Client: What surface of the target does this binder cover?

Consultant: The target is phosphoribosyl-ATP pyrophosphatase from a Planctomycetaceae bacterium. The 63-residue minibinder covers a proline-containing loop and the helices around it. Its first helix meets mostly charged side chains, while its second lies on a more hydrophobic patch with some polar groups. Every structure and binding outcome discussed here comes from computational prediction, not measurement.

Client: Here is the target sequence: MTSDRHILAQLMTVIEDRKTNPPPRSYTTKLFDGGVAKIGEKITEEAAEVVEAAEQAEDDAGRQQLVHEAADLIYHLWVMLGHCGIPLEQVEQELAGRFGVSGLDEKAARQAHSPPPGGADD

And this is the starting binder: SRERRRKEFLEQAAEFKAWLKEELAEASSEEELQQLLKDLLAFKQDMMLAFGITPSEFEAGMQ

Here is the predicted structure of the unmutated complex.
Amino acid sequence: MTSDRHILAQLMTVIEDRKTNPPPRSYTTKLFDGGVAKIGEKITEEAAEVVEAAEQAEDDAGRQQLVHEAADLIYHLWVMLGHCGIPLEQVEQELAGRFGVSGLDEKAARQAHSPPPGGADD
Amino acid sequence: SRERRRKEFLEQAAEFKAWLKEELAEASSEEELQQLLKDLLAFKQDMMLAFGITPSEFEAGMQ
């Protein structure tokens, strides 16, 4: 398997490493020590910042601020997953399942137009 | 916001610098110094990942 990983999966790996190998005075370690209450406070704060940045995203600088705030929110969401022991893959599977159902419906619709009888046994 | 992130970074940096100063004053072996370097790099990585602090901003804030 390649070592190239999606950047969001790479982020989760770092966060999980902070949980199992906590360095002293790490910001991420402080979040884990504070638990759901502390991590949740940051998630709520960052979500509000995303909304505020979106309301002001009319030029390149404002859109860059929105990108920054979205990354901050993602970071703290990943920390909550790590705190609760939820692998990122479970979130990915949840979302992929939603796309897979839609994709299967679309594929079935195309095949319904002229489905050949599959492998008729003679 | 950017201003909140920079303020949080500077607060985190001030705490870390004070802690590092005490640890460096007490470090007596190469292994202890190497561990402190690893701790600094982990702190830097956290600031970059959690707050989007650039390497040059990190250097400026750790002055």

What happens when the binder's Arg5, in the first helix, is changed to Asn?

Consultant: The candidate ranks better and becomes the working design. Arg5 forms salt bridges with the target's Glu69 and Asp72. Asn5 instead hydrogen-bonds to Asp72, and the binder's Arg2 settles against target His68. A shorter polar side chain may let this end of the helix sit more comfortably.

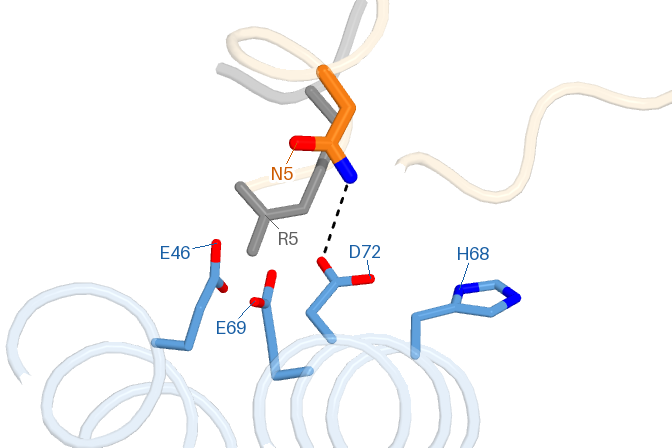
Arg5 to Asn, with the old side chain gray, the new one orange, and target Glu46, His68, Glu69 and Asp72 blue. In every panel, a dashed line is a polar contact in that particular model; the text counts only contacts that most of the models share.

Client: How about Ser1 to Lys at the binder's tip, with Glu15 to Trp and Phe16 to Met in the first helix?

Consultant: Predicted affinity is far lower. Lys1 rests on target Glu69, but the backbone hydrogen bond to Glu49 is gone. Trp15 reaches target Arg25, while binder positions 16 and 19 lose their hold on it, and Arg2 leaves His68. No single substitution can be blamed.

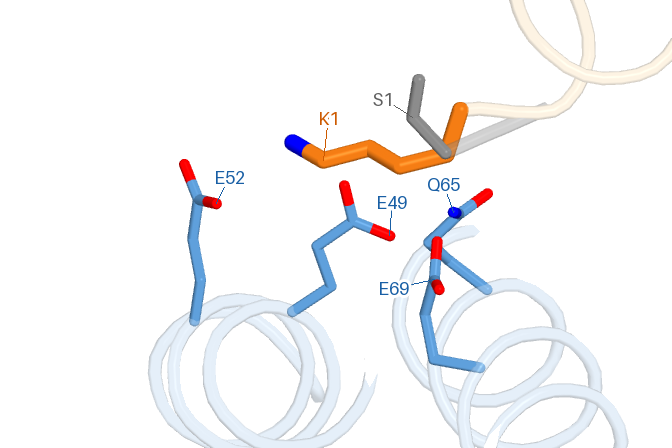
Ser1 to Lys, near target Glu49, Glu52, Gln65 and Glu69.

Client: And Arg2 to Lys, with Phe43 to Glu and Leu49 to Glu in the second helix?

Consultant: That candidate ranks far worse, and its position on the target is uncertain. Leu49 normally nestles against the target's Leu11, Val14 and Tyr75, where a charge would probably be costly. The other substitutions may contribute, since Arg2 contacts target His68 and Phe43 grazes Arg25.

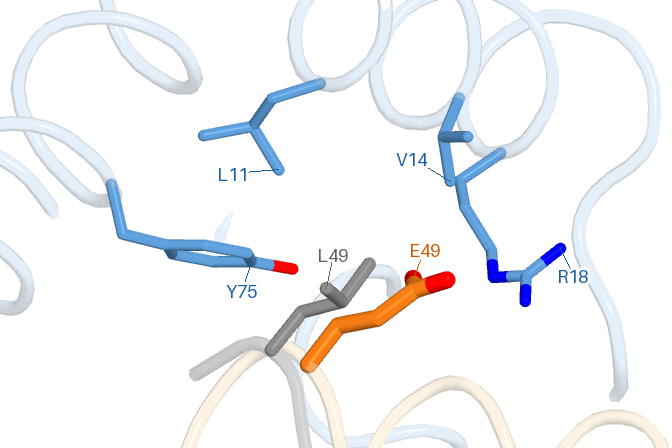
Leu49 to Glu, with target Leu11, Val14, Arg18 and Tyr75.

Client: What does Asp46 to Leu do in the second helix?

Consultant: It is predicted to be severely damaging, leaving no reliable binding arrangement. Asp46 forms a salt bridge with target Arg18 and hydrogen-bonds to Ser26, Thr28 and the backbone of Tyr27 and Thr28. Leucine's hydrocarbon side chain can do none of this, which likely explains the loss.

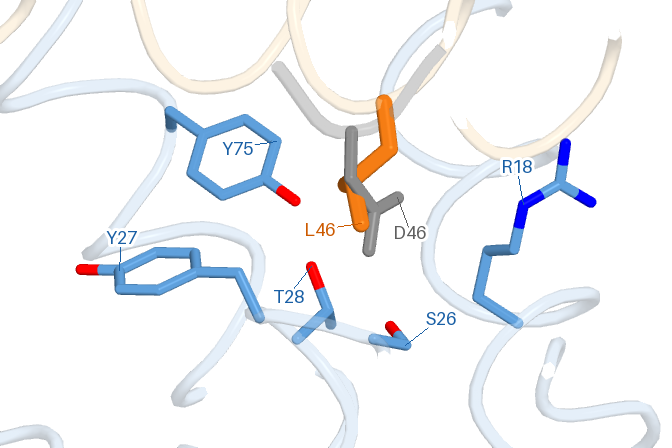
Asp46 to Leu, among target Arg18, Ser26, Tyr27, Thr28 and Tyr75.

Client: Suppose that helix takes Asp39 to Tyr, Ala42 to Leu and Leu49 to Met.

Consultant: The combination comes out ahead in the prediction, and all three enter the working design. Tyr39 covers target Pro23 as well as Pro24. Leu42 stays on Pro23 and adds packing and a backbone hydrogen bond to target Arg18, while Met49 keeps leucine's partners. Fuller nonpolar coverage of the prolines plausibly helps, though the individual effects are not separated.

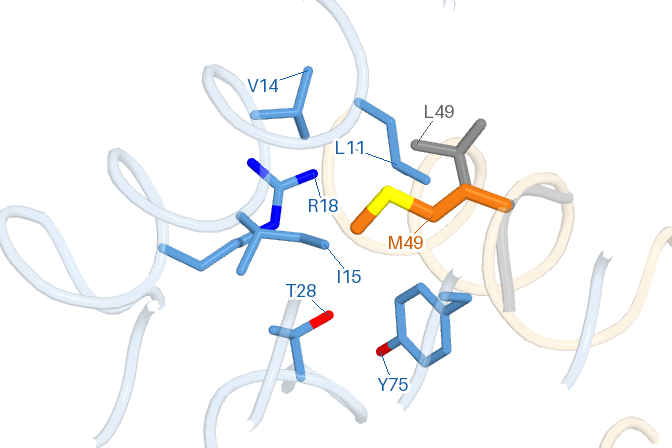
Leu49 to Met, with target Leu11, Val14, Ile15, Arg18, Thr28 and Tyr75.

Client: What about Lys44 to Arg, in the same helix?

Consultant: It is predicted to be tolerated, ranking about the same. Neither side chain makes lasting contact with the target, and the charge is unchanged. The working design keeps Lys44.

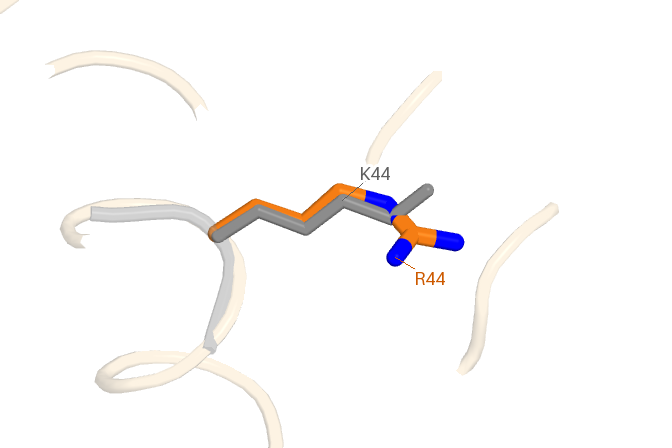
Lys44 to Arg, with no target residue near enough to draw.

Client: Back in the first helix, how does Arg4 to Ile fare?

Consultant: It ranks worse. Arg4 forms salt bridges with the target's Glu45, Glu46 and Glu49, whereas isoleucine only brushes Glu49. Attraction to that acidic cluster seems to outweigh any repulsion from nearby target Lys42.

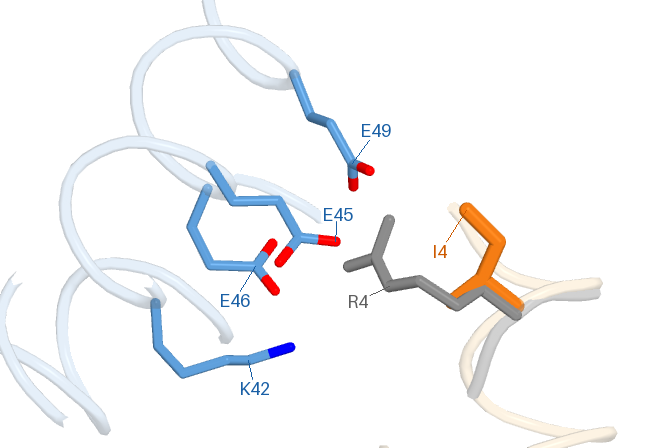
Arg4 to Ile, beside target Lys42, Glu45, Glu46 and Glu49.

Client: And the binder's Asp46 to Phe?

Consultant: This falls far behind in the prediction, with no dependable placement. An aromatic ring cannot replace the carboxylate's bonds to target Arg18 and the stretch from Ser26 to Thr28, and it may crowd the site too.

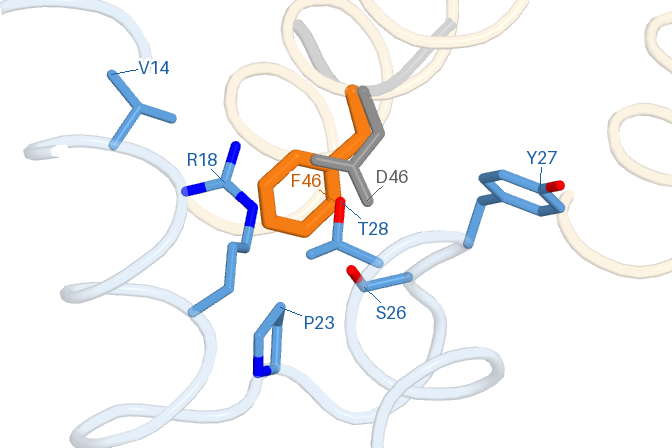
Asp46 to Phe, overlaid on the earlier design's pose, with target Val14, Arg18, Pro23, Ser26, Tyr27 and Thr28.

Client: What does Glu15 to Tyr do on its own?

Consultant: Predicted affinity is lower. In the working design, Glu15 has a salt bridge with target Lys30, while tyrosine merely skims target Arg25. The likely problem is giving up an interaction for almost nothing in return.

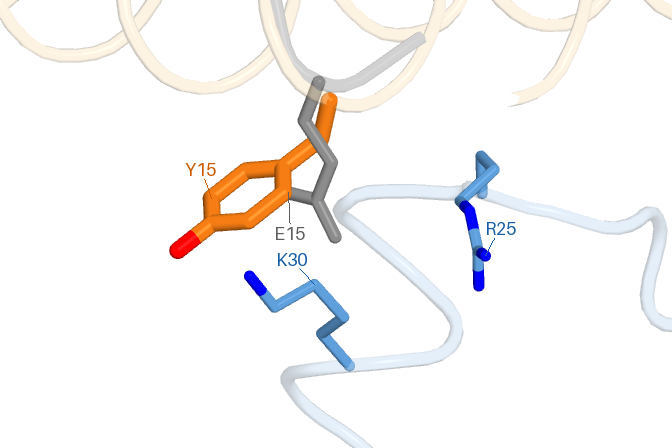
Glu15 to Tyr, near target Arg25 and Lys30.

Client: How about Arg4 to Leu, Glu15 to Ile and Gln45 to Arg together?

Consultant: The set is predicted to be very damaging, and the binder cannot be placed with confidence. It removes the charges behind the salt bridges at positions 4 and 15. In the second helix, Gln45 touches target Val14 and hydrogen-bonds to Arg18, which an arginine might repel. Any of these could matter.

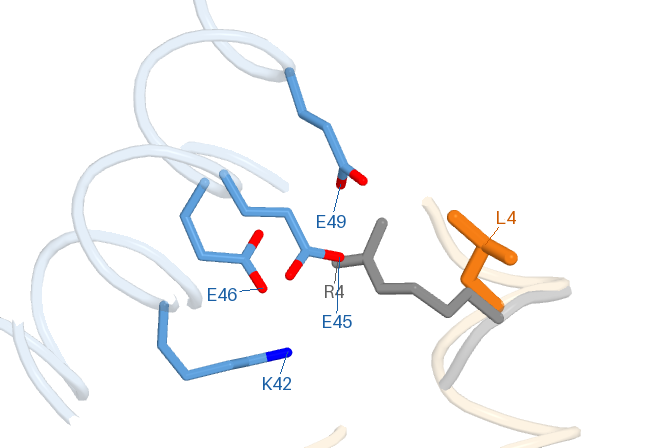
Arg4 to Leu, with target Lys42, Glu45, Glu46 and Glu49.

Client: What happens with Gln12 to Trp, in the first helix?

Consultant: It is predicted to be advantageous and joins the working design. Glutamine hydrogen-bonds to target Lys30, whereas the broad indole ring lies against Arg25, Ser26, Tyr27 and Lys30. The binder's Met49 also gains contact with target Arg18. Glu15 loses its salt bridge, but here the added packing appears to more than compensate.

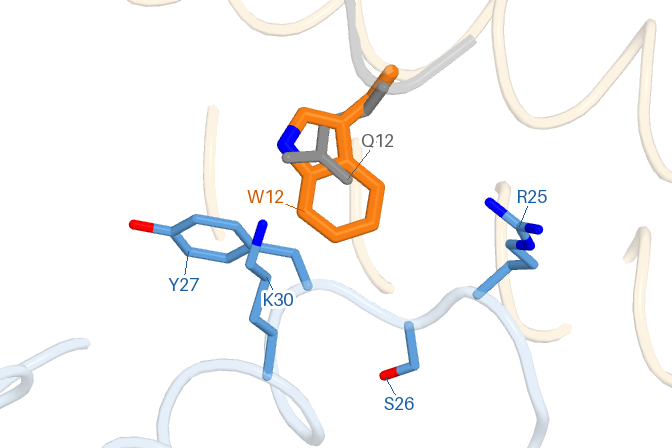
Gln12 to Trp, with target Arg25, Ser26, Tyr27 and Lys30.

Client: And Phe51 to Lys, in the second helix?

Consultant: The candidate ranks far worse. Lysine still lies against target Tyr27 and even hydrogen-bonds to it, but brings a positive charge close to target Lys42. Elsewhere, the binder's Asp46 and Met47 gain packing, while Leu42 loses its hydrogen bond to Arg18 and Met49 its contact there. Repulsion and the loss of aromatic packing probably outweigh the gains.

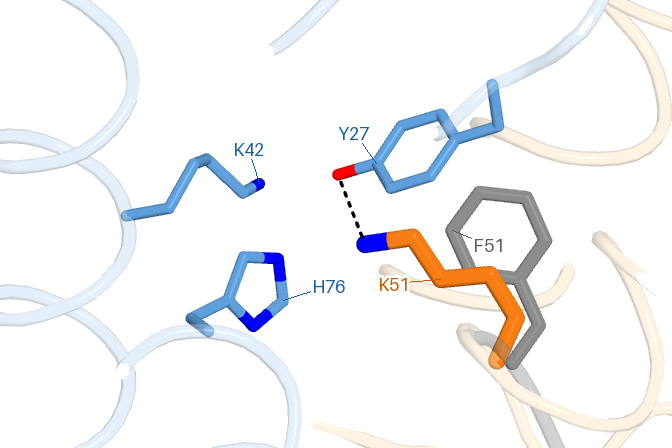
Phe51 to Lys, near target Tyr27, Lys42 and His76.

Client: What about the binder's Arg4 to Met?

Consultant: Predicted affinity is much lower. The salt bridges to target Glu45 and Glu49 vanish, and methionine finds no stable partner. The binder shifts, and its Met49 parts from Arg18. As with isoleucine, a nonpolar side chain seems unable to stand in for the charge.

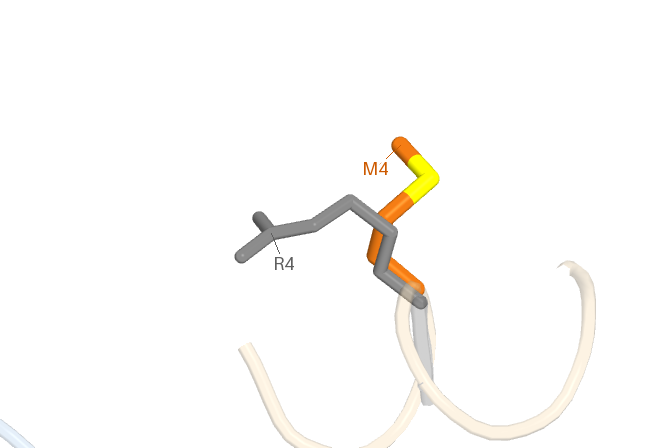
Arg4 to Met, with the old binder overlaid on the new pose and no target residue near enough to draw.

Client: How does Asp46 to Thr compare with the working design?

Consultant: It comes out behind in the prediction. Threonine hydrogen-bonds to target Arg18 but lacks the salt bridge and the bonds to Ser26, Tyr27 and Thr28. Met49 again loses Arg18. Retaining some polar contact may be why the setback is milder than with leucine or phenylalanine.

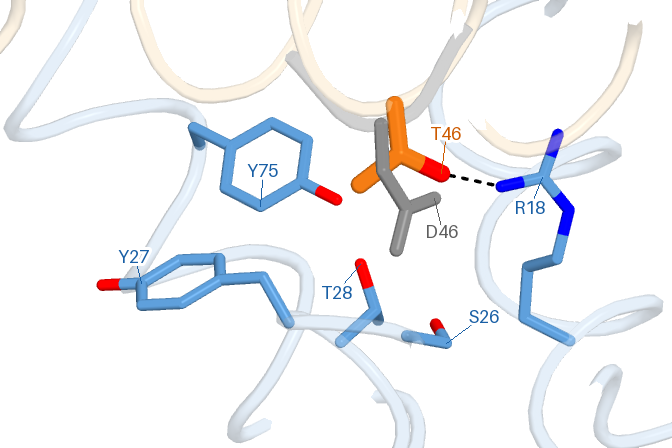
Asp46 to Thr, among target Arg18, Ser26, Tyr27, Thr28 and Tyr75.

Client: And Ala50 to Leu, a turn further along that helix?

Consultant: That substitution is predicted to be highly damaging. Leucine touches the same target residues, Tyr27 and Tyr75, but the hydrogen bonds from binder Leu42 to Arg18 and from Asp46 to Ser26 disappear, as does Arg2's contact with His68. The extra bulk may wedge the surfaces apart.

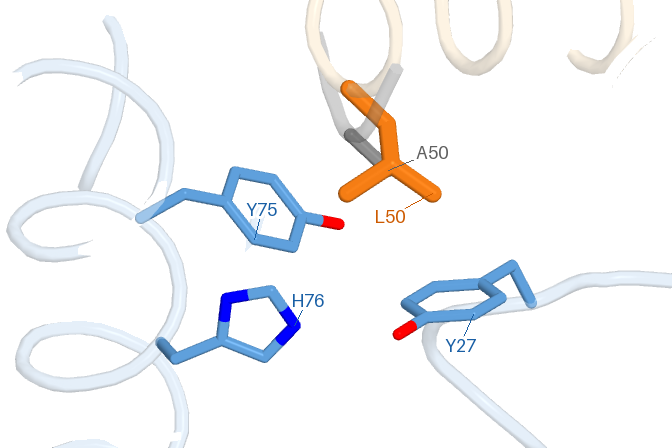
Ala50 to Leu, beside target Tyr27, Tyr75 and His76.

Client: What about Trp19 to Gln in the first helix, with Gln45 to Arg and Ala50 to Met?

Consultant: This candidate ranks far worse and has no trustworthy pose. It removes the ring that covers target Pro24 and Arg25, puts a positive charge where Gln45 meets Arg18, and enlarges the residue facing Tyr27 and Tyr75. Each is a plausible cause, but their shares are unknown.

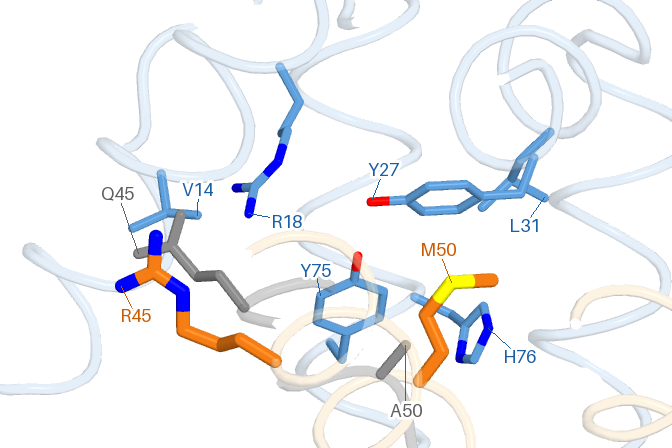
Ala50 to Met and Gln45 to Arg, with target Val14, Arg18, Tyr27, Leu31, Tyr75 and His76.

Client: Which design is best overall?

Consultant: The one carrying Arg5 to Asn, Gln12 to Trp, Asp39 to Tyr, Ala42 to Leu and Leu49 to Met. It ranks far better than the start, and its interface is predicted with confidence. Its sequence is: SRERNRKEFLEWAAEFKAWLKEELAEASSEEELQQLLKYLLLFKQDMMMAFGITPSEFEAGMQ

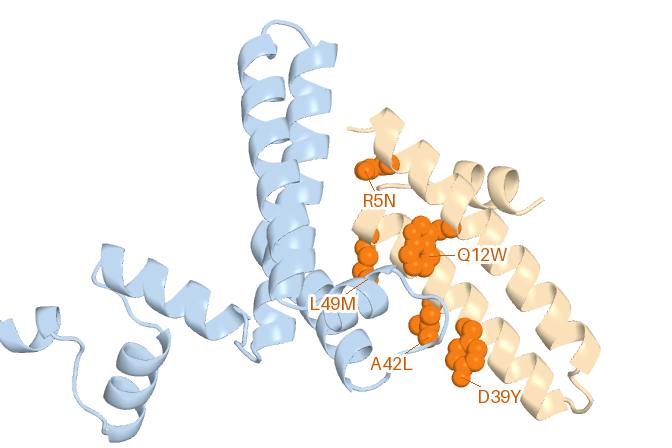
The whole final complex, with the target pale blue, the binder pale orange and side chains that differ from the start as orange spheres.

Client: So what does this target want from a binder?

Consultant: The predictions favor charged anchors on both helices: Asp46 for the polar site formed by target Arg18 and Ser26 to Thr28, and Arg4 for target Glu45 and Glu49. They also favor a broad aromatic at position 12 against the loop, Phe51 on target Tyr27, a small Ala50, and Asn over Arg at position 5. Tyr39, Leu42 and Met49 are favored as a group, covering the prolines and the hydrophobic patch around target Leu11, Val14 and Tyr75.

They argue against neutralizing either anchor, enlarging position 50, putting a positive charge at 51, or trading away Glu15's salt bridge without a gain elsewhere. Glu at 49, Arg at 45 and removal of the rings at 16 and 19 also look unfavorable, though that evidence comes only from combined substitutions.